User: The target is an iron-sulfur cluster assembly protein from unclassified Candidatus Peregrinibacteria.

Target sequence: MSVYREDIIDLYKNPLNQREIQTPDIAHSGANVLCGDRVRIYLKLADNDDGKIVADASFNGEGCAISIAAASLLTEEIKGMKLEDVLGMNTESMLGILGLTLGPARIKCGVLCLETVQEGIRKVK

Starting antibody Fv, numbered sequentially along each chain: VH: EVQLQQSGAELVKPGASVKISCKASGYTFTTYAMNWVKQSRGKSLEWIGYIYPLLSYINYNQRFKGKATLTVDKSSSTAYIQLNSLTSEDSAVYYCARNSRPILGPMAYWGQGTSVTVSS VL: DIVMTQTTSSLSASLGDRVTISCRASQDISNKLNWYQQKPDGTVKLLLYYASRLQSGVPSRFSGSGSGTDYSLTISNLEPEDIATYYCQQNNVFTSTFGGGTKLEIK

Modelled complex:
Amino acid sequence: MSVYREDIIDLYKNPLNQREIQTPDIAHSGANVLCGDRVRIYLKLADNDDGKIVADASFNGEGCAISIAAASLLTEEIKGMKLEDVLGMNTESMLGILGLTLGPARIKCGVLCLETVQEGIRKVK
Amino acid sequence: EVQLQQSGAELVKPGASVKISCKASGYTFTTYAMNWVKQSRGKSLEWIGYIYPLLSYINYNQRFKGKATLTVDKSSSTAYIQLNSLTSEDSAVYYCARNSRPILGPMAYWGQGTSVTVSS
Amino acid sequence: DIVMTQTTSSLSASLGDRVTISCRASQDISNKLNWYQQKPDGTVKLLLYYASRLQSGVPSRFSGSGSGTDYSLTISNLEPEDIATYYCQQNNVFTSTFGGGTKLEIK
């Protein structure tokens, strides 16, 4: 049984980047039937010397505190990242972003947003 | 341009406390974690912990819990480390360092360091 | 705690040389390894991250390699400004630890 920190609860109540990007380069939805969580990820891309980067990132979603906090923090974290670097992120990346140790059942809530971003990137390559 | 300007050298007595400041500029202070790193004379770097100002989240190296207290003043874009119950083992240079990413990533930007000398 | 070991504490080389500095982790760190340069005046800067990625503004004569537990920093064509102490660092989700450092001197 995980005890959520006060800042995770605060972030659930006041998420970062919970908004729609009007003309996104990537828009992709994901869901976790085990938790009932749903997320839609929006990315705007830009080119630089080393390839495409995330120029802006946002989400809309419904779910538990972990999934909303994760989406808020992930969309902030990936701004300015190369797409190849975003594809290289994993569960440990999300645990580090959240600052939490999660049990097997809760890990799905924490990584839904990352999986959704990565799947969206793969579909447009 | 990202800059981290630390307060000046400190000479303090054993048992006292000291507070070191790190004034940040050139970026949005609240959205990047600020690390603190210790280096004793002739020794390696030791990570003390970080504070993420947006959420007031603090992650301490277990070895520094009770010794170090990390705080921020968001209105002045300044991070602080307070060191308590000083002994000669606390004599070191202390650096602030900002992550390259909000939470993840390496320490991309470093302050100039603050020397603390604990002597009787 | 993950222990980072740099077995060579001091290294002497000539200008123009290629030098390699080793770093070993006590467990697999999955390329979550950074390299820092500390000049004699105490100035610290990031050189490489994620084992081999070059930080912006760092000369291409610096390169990194390795995986699992064994990592290396290579400096090709050594220049006078490369006189420094080099630290590896692992940065997992909850902790960060540095190697003992390798001081590079010119013969």
């Amino acid at each position: 049984m995980s005890v959520y920190r006060e800042d995770i609860i605060d972030l659930y109540k006041n998420p970062l980047n919970q908004r729609e990007i009007q003309t996104p380069d990537i828009a992709h939805s994901g869901a976790n039937v085990l938790c009932g969580d749903r997320v839609r990820i929006y990315l705007k891309l830009a080119d630089n010397d080393d390839g495409k980067i995330v120029a802006d990132a946002s989400f809309n979603g419904e779910g538990c505190a972990i999934s909303i906090a994760a989406a808020s923090l992930l969309t902030e974290e990936i701004k300015g990242m190369k797409l190849e670097d975003v594809l290289g992120m994993n569960t440990e990346s999300m645990l580090g972003i959240l600052g939490l140790t999660l049990g097997p059942a809760r890990i799905k809530c924490g990584v839904l947003c990352l999986e959704t971003v990565q799947e969206g990137i793969r579909k447009v390559k | 341009e990202v800059q981290l300007q630390q307060s000046g050298a400190e000479l303090v007595k054993p048992g006292a406390s000291v507070k070191i400041s790190c004034k940040a500029s050139g970026y949005t202070f609240t959205t990047y974690a600020m690390n603190w790193v210790k280096q004793s004379r002739g020794k390696s770097l030791e990570w003390i912990g970080y504070i993420y100002p947006l959420l007031s989240y603090i992650n301490y190296n277990q070895r520094f819990k009770g010794k170090a207290t990390l705080t921020v003043d968001k209105s002045s874009s300044t991070a602080y480390i307070q060191l308590n119950s000083l002994t000669s083992e606390d004599s070191a240079v202390y650096y602030c360092a900002r992550n390259s990413r909000p939470i993840l990533g390496p320490m991309a930007y470093w302050g100039q360091g603050t020397s603390v000398t604990v002597s009787s | 705690d993950i222990v980072m070991t740099q077995t060579t504490s001091s290294l002497s080389a000539s200008l123009g040389d290629r030098v390699t500095i080793s770093c070993r982790a006590s467990q697999d760190i999955s390329n979550k390894l950074n390299w820092y340069q500390q000049k004699p005046d105490g100035t610290v800067k990031l050189l490489l991250y994620y084992a081999s990625r070059l930080q912006s503004g760092v000369p291409s004569r610096f390169s990194g390699s390795g995986s699992g537990t064994d990592y290396s920093l290579t400096i090709s064509n050594l220049e006078p400004e490369d006189i420094a102490t080099y630290y590896c660092q692992q940065n997992n989700v909850f902790t960060s630890t540095f190697g003992g450092g390798t001081k590079l001197e010119i013969k």

All structures and binding outcomes here are computed, not measured.

In round one, will heavy-chain Ile103 to Leu let the binder engage the target more strongly?

Expert: No, far less strongly, by prediction. In CDR-H3, Ile103 rests against target Ile97 and hydrogen-bonds through its backbone to Glu77. The leucine variant has no reliable pose, so contacts cannot explain the loss. The starting design remains the incumbent, the best so far.

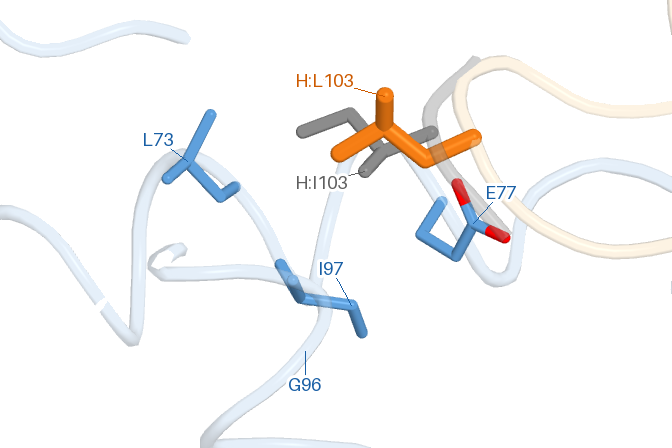
Heavy-chain Ile103 to Leu, with the old side chain gray, the new one orange, and target Leu73, Glu77, Gly96 and Ile97 blue. Only one of the repeated predictions is pictured each time, with dashes for its possible hydrogen bonds; the description keeps to bonds found in a majority of the models.

User: Could you say whether combining heavy-chain Leu54 to Tyr, Tyr57 to Phe, Arg101 to Lys and Pro102 to Val is favourable?

Expert: No, it is predicted to be very unfavourable and is dropped. In the incumbent's CDR-H2, Leu54 touches target Leu16 and Tyr57 hydrogen-bonds to target Arg5. In CDR-H3, Arg101 hydrogen-bonds to the target backbone at Glu77 and Lys79, while Pro102 lies against target Glu76 and Glu77. The variant cannot be placed confidently, and no single mutation can be blamed.

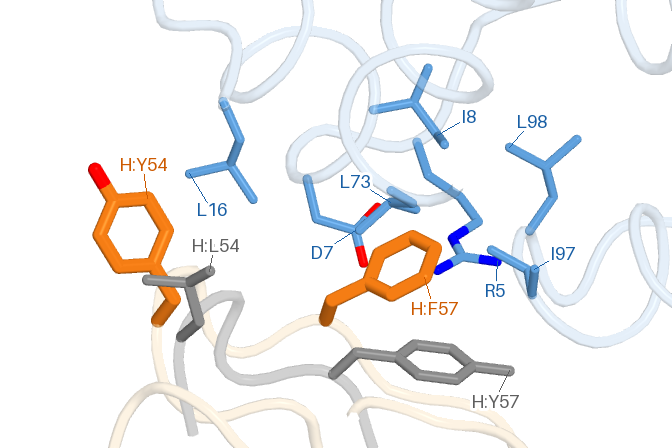
Heavy-chain Tyr57 to Phe and Leu54 to Tyr, with target Arg5, Asp7 and Leu16.

User: If the binder carried heavy-chain Pro102 to Asn, would binding get stronger?

Expert: No, predicted binding weakens sharply, so proline stays. Its fit against target Glu76 and Glu77 gives way to an uncertain pose. Proline's ring restricts the backbone, which may hold CDR-H3 in shape.

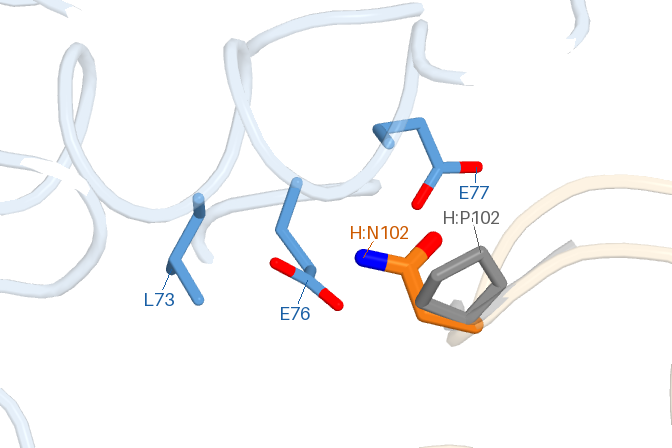
Heavy-chain Pro102 to Asn, overlaid on the incumbent's pose beside target Leu73, Glu76 and Glu77.

User: Report the expected outcome of heavy-chain Tyr57 to Leu with light-chain Val93 to Ile.

Expert: Binding is likely impaired relative to the incumbent, and neither is kept. Leucine's side chain cannot reproduce tyrosine's hydrogen bond to target Arg5, and isoleucine adds bulk where CDR-L3 meets target Glu92, Leu95 and Gly96. Without a dependable pose, the cause stays open.

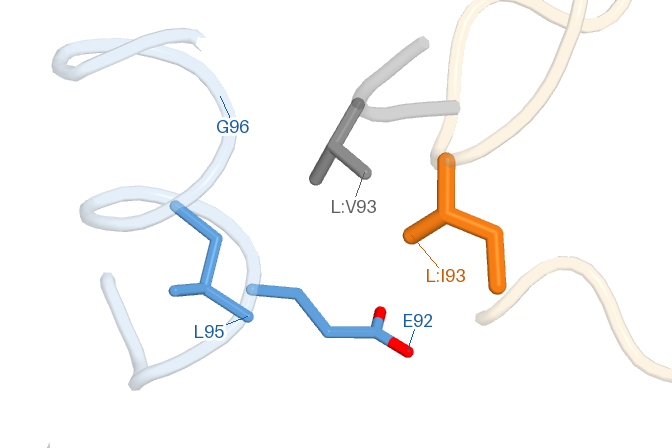
Light-chain Val93 to Ile, overlaid on the incumbent's pose beside target Glu92, Leu95 and Gly96.

User: Will heavy-chain Thr30 to Arg make the binder hold the target more strongly?

Expert: Yes, far more strongly in the prediction, making this the new incumbent. Thr30 in CDR-H1 has no consistent target contact, and arginine only grazes target Leu16. Meanwhile, light-chain Phe94 loses contact with target Thr101. These changes do not explain so large a gain.

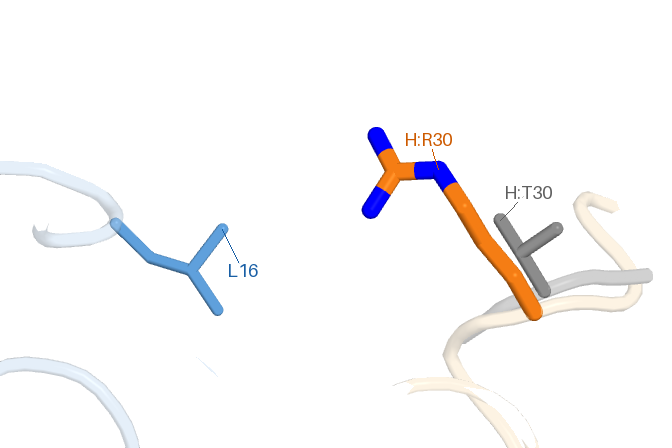
Heavy-chain Thr30 to Arg, with target Leu16.

User: Is heavy-chain Tyr52 to Arg with light-chain Tyr50 to Lys a favourable change?

Expert: Yes, it is predicted to be favourable, and both carry forward. In CDR-H2, Tyr52 only brushes target Leu73, whereas arginine hydrogen-bonds to the target's Ile97 backbone, despite sitting near positively charged target Arg5. In CDR-L2, Lys50 forms a salt bridge with target Asp85 where tyrosine has no steady partner. Either new bond may outweigh the lost packing between heavy-chain Ile103 and target Ile97.

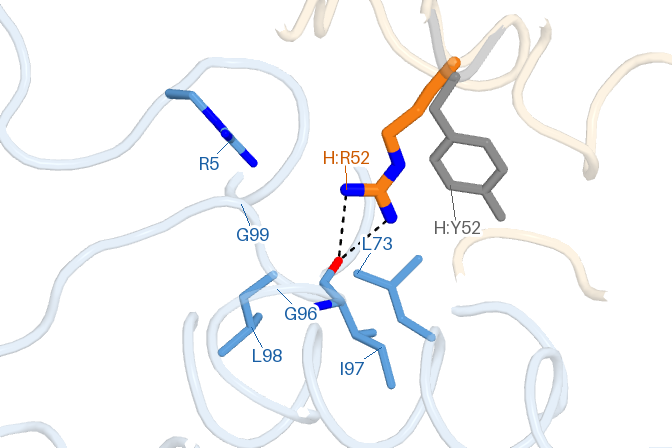
Heavy-chain Tyr52 to Arg, with target Arg5, Leu73, Gly96 and Ile97.

User: With heavy-chain Tyr57 to Gln and light-chain Thr95 to Ser, would binding get stronger?

Expert: Yes, modelled binding strengthens, and both join the incumbent. Tyr57 leans on target Arg5 and Gly99, while glutamine scarcely reaches Gly99. Neither residue at CDR-L3 position 95 contacts the target steadily.

The benefit may be indirect: heavy-chain Leu55 gains packing against target Leu73, and heavy-chain Ile103 regains target Ile97. However, light-chain Val93 loses target Glu92, and light-chain Phe94 loses target Leu95 and Gly96.

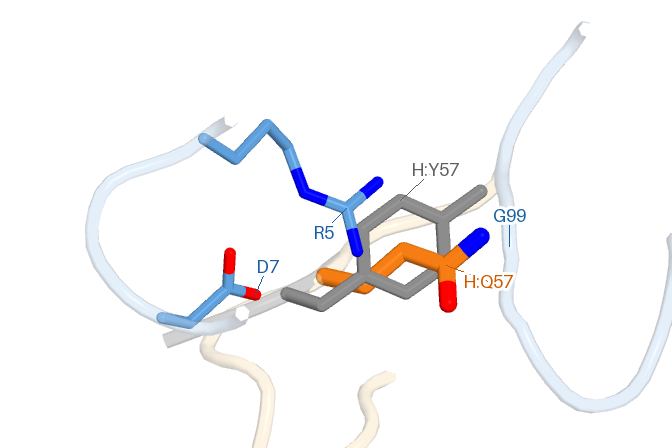
Heavy-chain Tyr57 to Gln, with target Arg5, Asp7 and Gly99.

User: What is expected from a round combining heavy-chain Tyr32 to His, Arg101 to Tyr and Ile103 to Leu with light-chain Lys32 to Arg?

Expert: Binding is likely improved, and all four are kept. Tyr101 covers target Gly80 and Met81, where arginine meets only Met81. Leu103 preserves the backbone hydrogen bond to target Glu77 and the packing against Ile97, so the mutation that fares badly in round one is tolerated in this setting.

CDR-H1 position 32 still lacks a steady contact, and the CDR-L1 mutation gives up a salt bridge to target Glu92. Heavy-chain Arg52, Leu54 and Leu104 gain packing against target Ile97, Leu11 and Met81, respectively. Broader nonpolar contact may explain the gain, but no mutation is isolated.

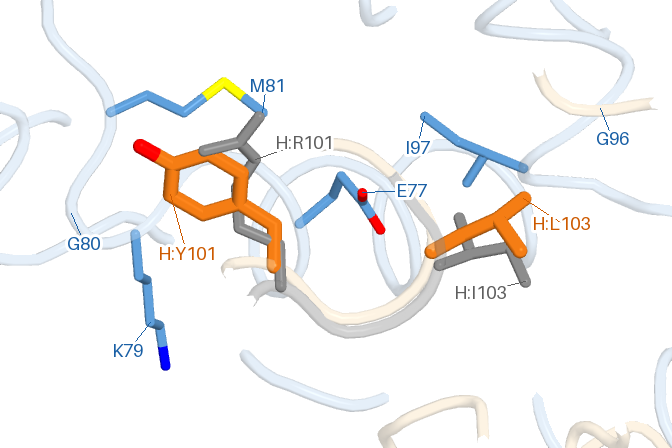
Heavy-chain Arg101 to Tyr and Ile103 to Leu, with target Glu77, Gly80, Met81 and Ile97.

User: Will heavy-chain Arg30 to Lys and Tyr101 to Phe, plus light-chain Tyr49 to Trp and Arg53 to Asp, let the binder engage more strongly?

Expert: No, about as strongly by prediction, so the incumbent stands. Phe101 still covers target Gly80 and Met81, suggesting that the ring matters more than the hydroxyl. Lys30 loses arginine's faint touch on target Leu16.

In the light chain, framework position 49 trades a glancing contact with target Lys82 for one with Asp85. Asp53 in CDR-L2 forms a salt bridge with target Lys82, replacing arginine's bridges to Glu84 and Asp85, while light-chain Lys50 now sits near that same positive Lys82. Gains and losses may cancel.

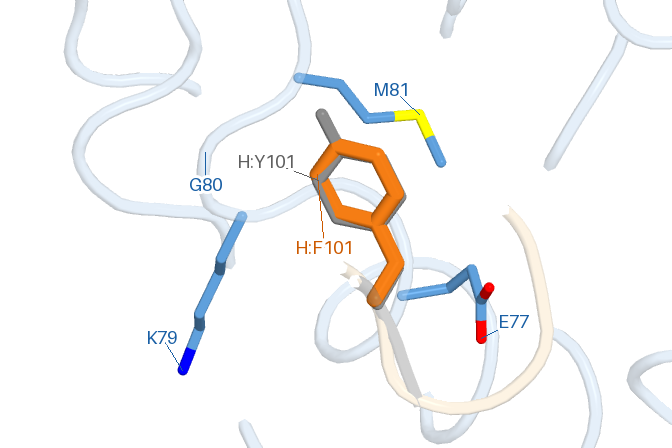
Heavy-chain Tyr101 to Phe, with target Glu77, Lys79, Gly80 and Met81.

User: Could you say whether heavy-chain Arg52 to Asn with Tyr101 to Glu favours binding?

Expert: No, the pair is computed to be very unfavourable and is discarded. It yields no trustworthy pose. Asparagine may be too short to replace arginine's hydrogen bonds to the target backbone at Gly96 and Ile97. Glutamate removes the ring covering target Gly80 and Met81 and could repel target Glu77.

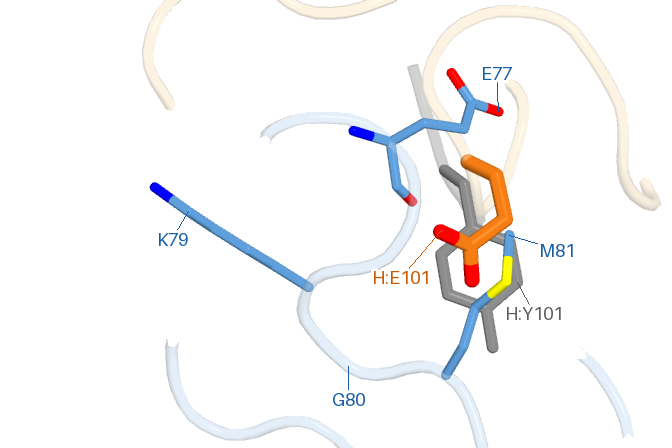
Heavy-chain Tyr101 to Glu, overlaid on the incumbent's pose beside target Glu77, Gly80 and Met81.

User: If the binder carried heavy-chain Thr31 to Ile, Arg52 to Tyr, Ser56 to Gly and Tyr101 to His, would binding strengthen?

Expert: No, it is predicted to weaken greatly, and none is kept. In CDR-H1, Ile31 retains threonine's contact with target Glu76. His101 still covers target Gly80 and Met81 and adds hydrogen bonds to the Glu77 and Lys79 backbone.

However, Tyr52 merely skims target Leu73, forfeiting the bonds to Gly96 and Ile97. Gly56 loses serine's backbone hydrogen bond to target Asp7, and heavy-chain Leu104 loses target Met81. The CDR-H2 losses are a plausible cause.

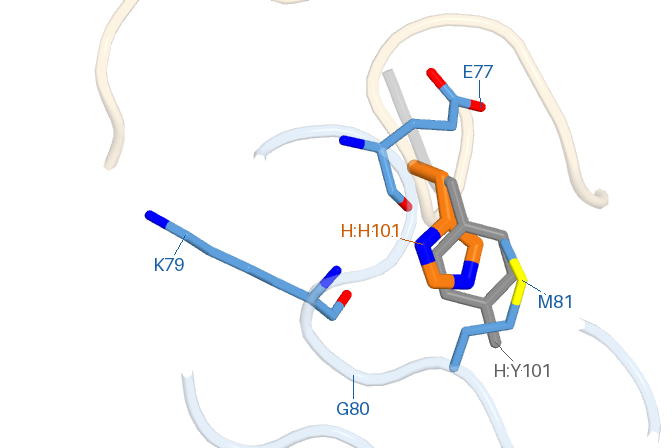
Heavy-chain Tyr101 to His, with target Glu77, Lys79, Gly80 and Met81.

User: Report the expected outcome of heavy-chain Pro102 to Gly.

Expert: Binding is likely much impaired, so the incumbent holds. Proline sits against target Glu76 and Glu77, but glycine hardly reaches Glu77. Heavy-chain Tyr101, Leu103 and Leu104 also lose packing against target Gly80, Ile97 and Glu77, respectively, suggesting that glycine's flexibility loosens the loop.

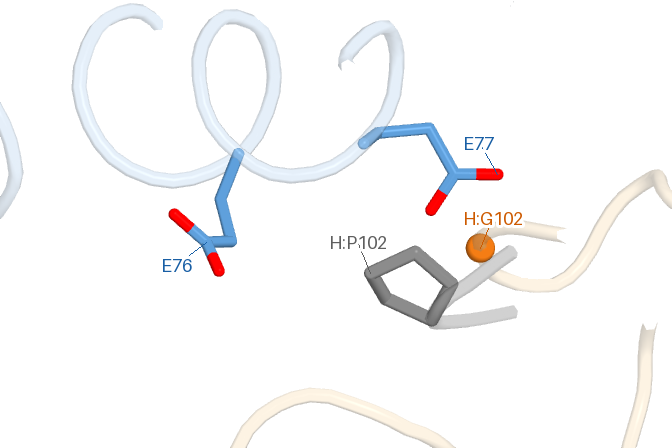
Heavy-chain Pro102 to Gly, with target Glu76 and Glu77.

User: Will heavy-chain Tyr101 to Arg with Pro102 to Ala let the binder engage more strongly?

Expert: No, less strongly as modelled, and both are dropped. Arg101 meets target Glu77 and Met81 but misses Gly80, while Ala102 only brushes target Glu76 and Glu77. Heavy-chain Arg52 and Leu104 lose packing against target Ile97 and Met81, respectively. New contacts, from heavy-chain Thr31 and Leu54 to target Leu16 and from light-chain Arg53 to target Lys82, apparently do not compensate.

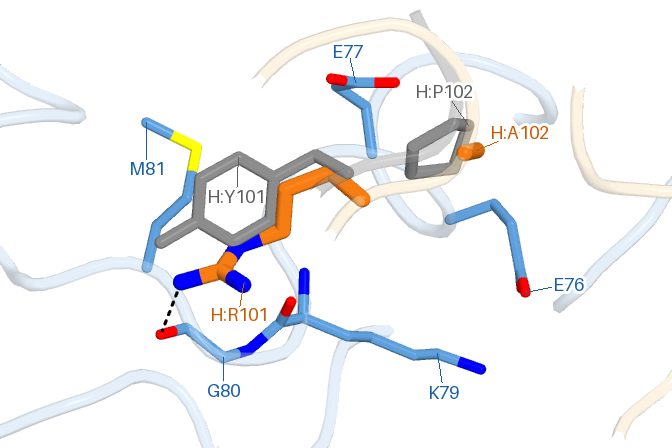
Heavy-chain Tyr101 to Arg and Pro102 to Ala, with target Glu76, Glu77, Gly80 and Met81.

User: Is heavy-chain Pro102 to Leu favourable for binding?

Expert: No, the prediction is strongly unfavourable, and proline stays. Leucine keeps the contacts with target Glu76 and Glu77 and adds a backbone hydrogen bond to Glu77. Yet heavy-chain Leu54 loses target Leu11, and heavy-chain Leu103 loses target Ile97. Proline's influence on loop shape seems to matter more than its own contacts.

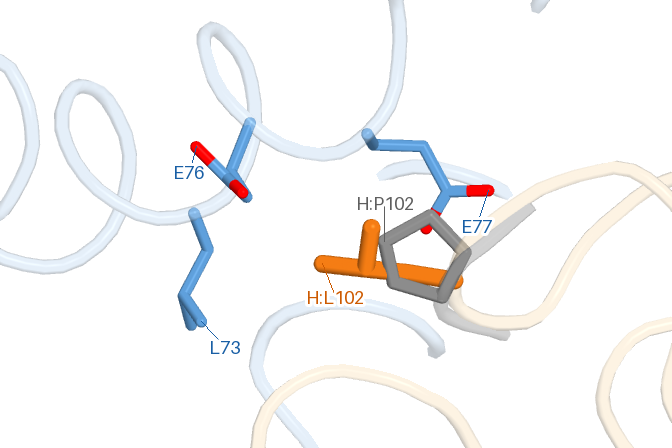
Heavy-chain Pro102 to Leu, with target Leu73, Glu76 and Glu77.

User: Which design is best overall, and what does this target want?

Expert: The round-eight design is best, with predicted binding far better than the start. It carries heavy-chain Arg30, His32, Arg52, Gln57, Tyr101 and Leu103, plus light-chain Arg32, Lys50 and Ser95.

Its sequence: VH: EVQLQQSGAELVKPGASVKISCKASGYTFRTHAMNWVKQSRGKSLEWIGYIRPLLSQINYNQRFKGKATLTVDKSSSTAYIQLNSLTSEDSAVYYCARNSYPLLGPMAYWGQGTSVTVSS VL: DIVMTQTTSSLSASLGDRVTISCRASQDISNRLNWYQQKPDGTVKLLLYKASRLQSGVPSRFSGSGSGTDYSLTISNLEPEDIATYYCQQNNVFSSTFGGGTKLEIK

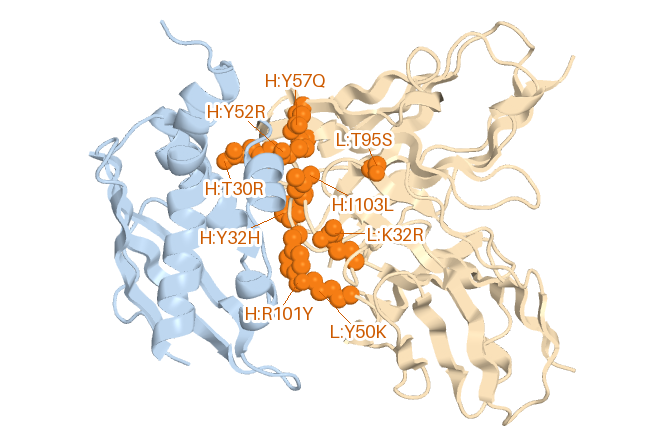
The final complex, with the target pale blue, the binder pale orange and side chains differing from the start as orange spheres.

The predictions favour a firmly shaped heavy-chain CDR-H3: tyrosine or perhaps phenylalanine at 101 over target Gly80 and Met81, proline at 102, and aliphatic residues at 103 and 104 that rest on target Ile97 while their backbones hydrogen-bond to Glu77.

In CDR-H2, they favour Arg52 reaching the target's Gly96 and Ile97 backbone, leucines at 54 and 55 against target Leu11 and Leu73, and Ser56 with its backbone bond to target Asp7. Positive light-chain residues at 50 and 53 suit the target's acidic Glu84 and Asp85 patch, although aspartate at 53 is tolerated in one combination. Heavy-chain Arg30 brings a large but unexplained predicted gain.

The predictions argue most clearly against replacing heavy-chain Pro102. They also disfavour losing heavy-chain Arg52 or putting an acid at 101, though that evidence comes only from combined mutations.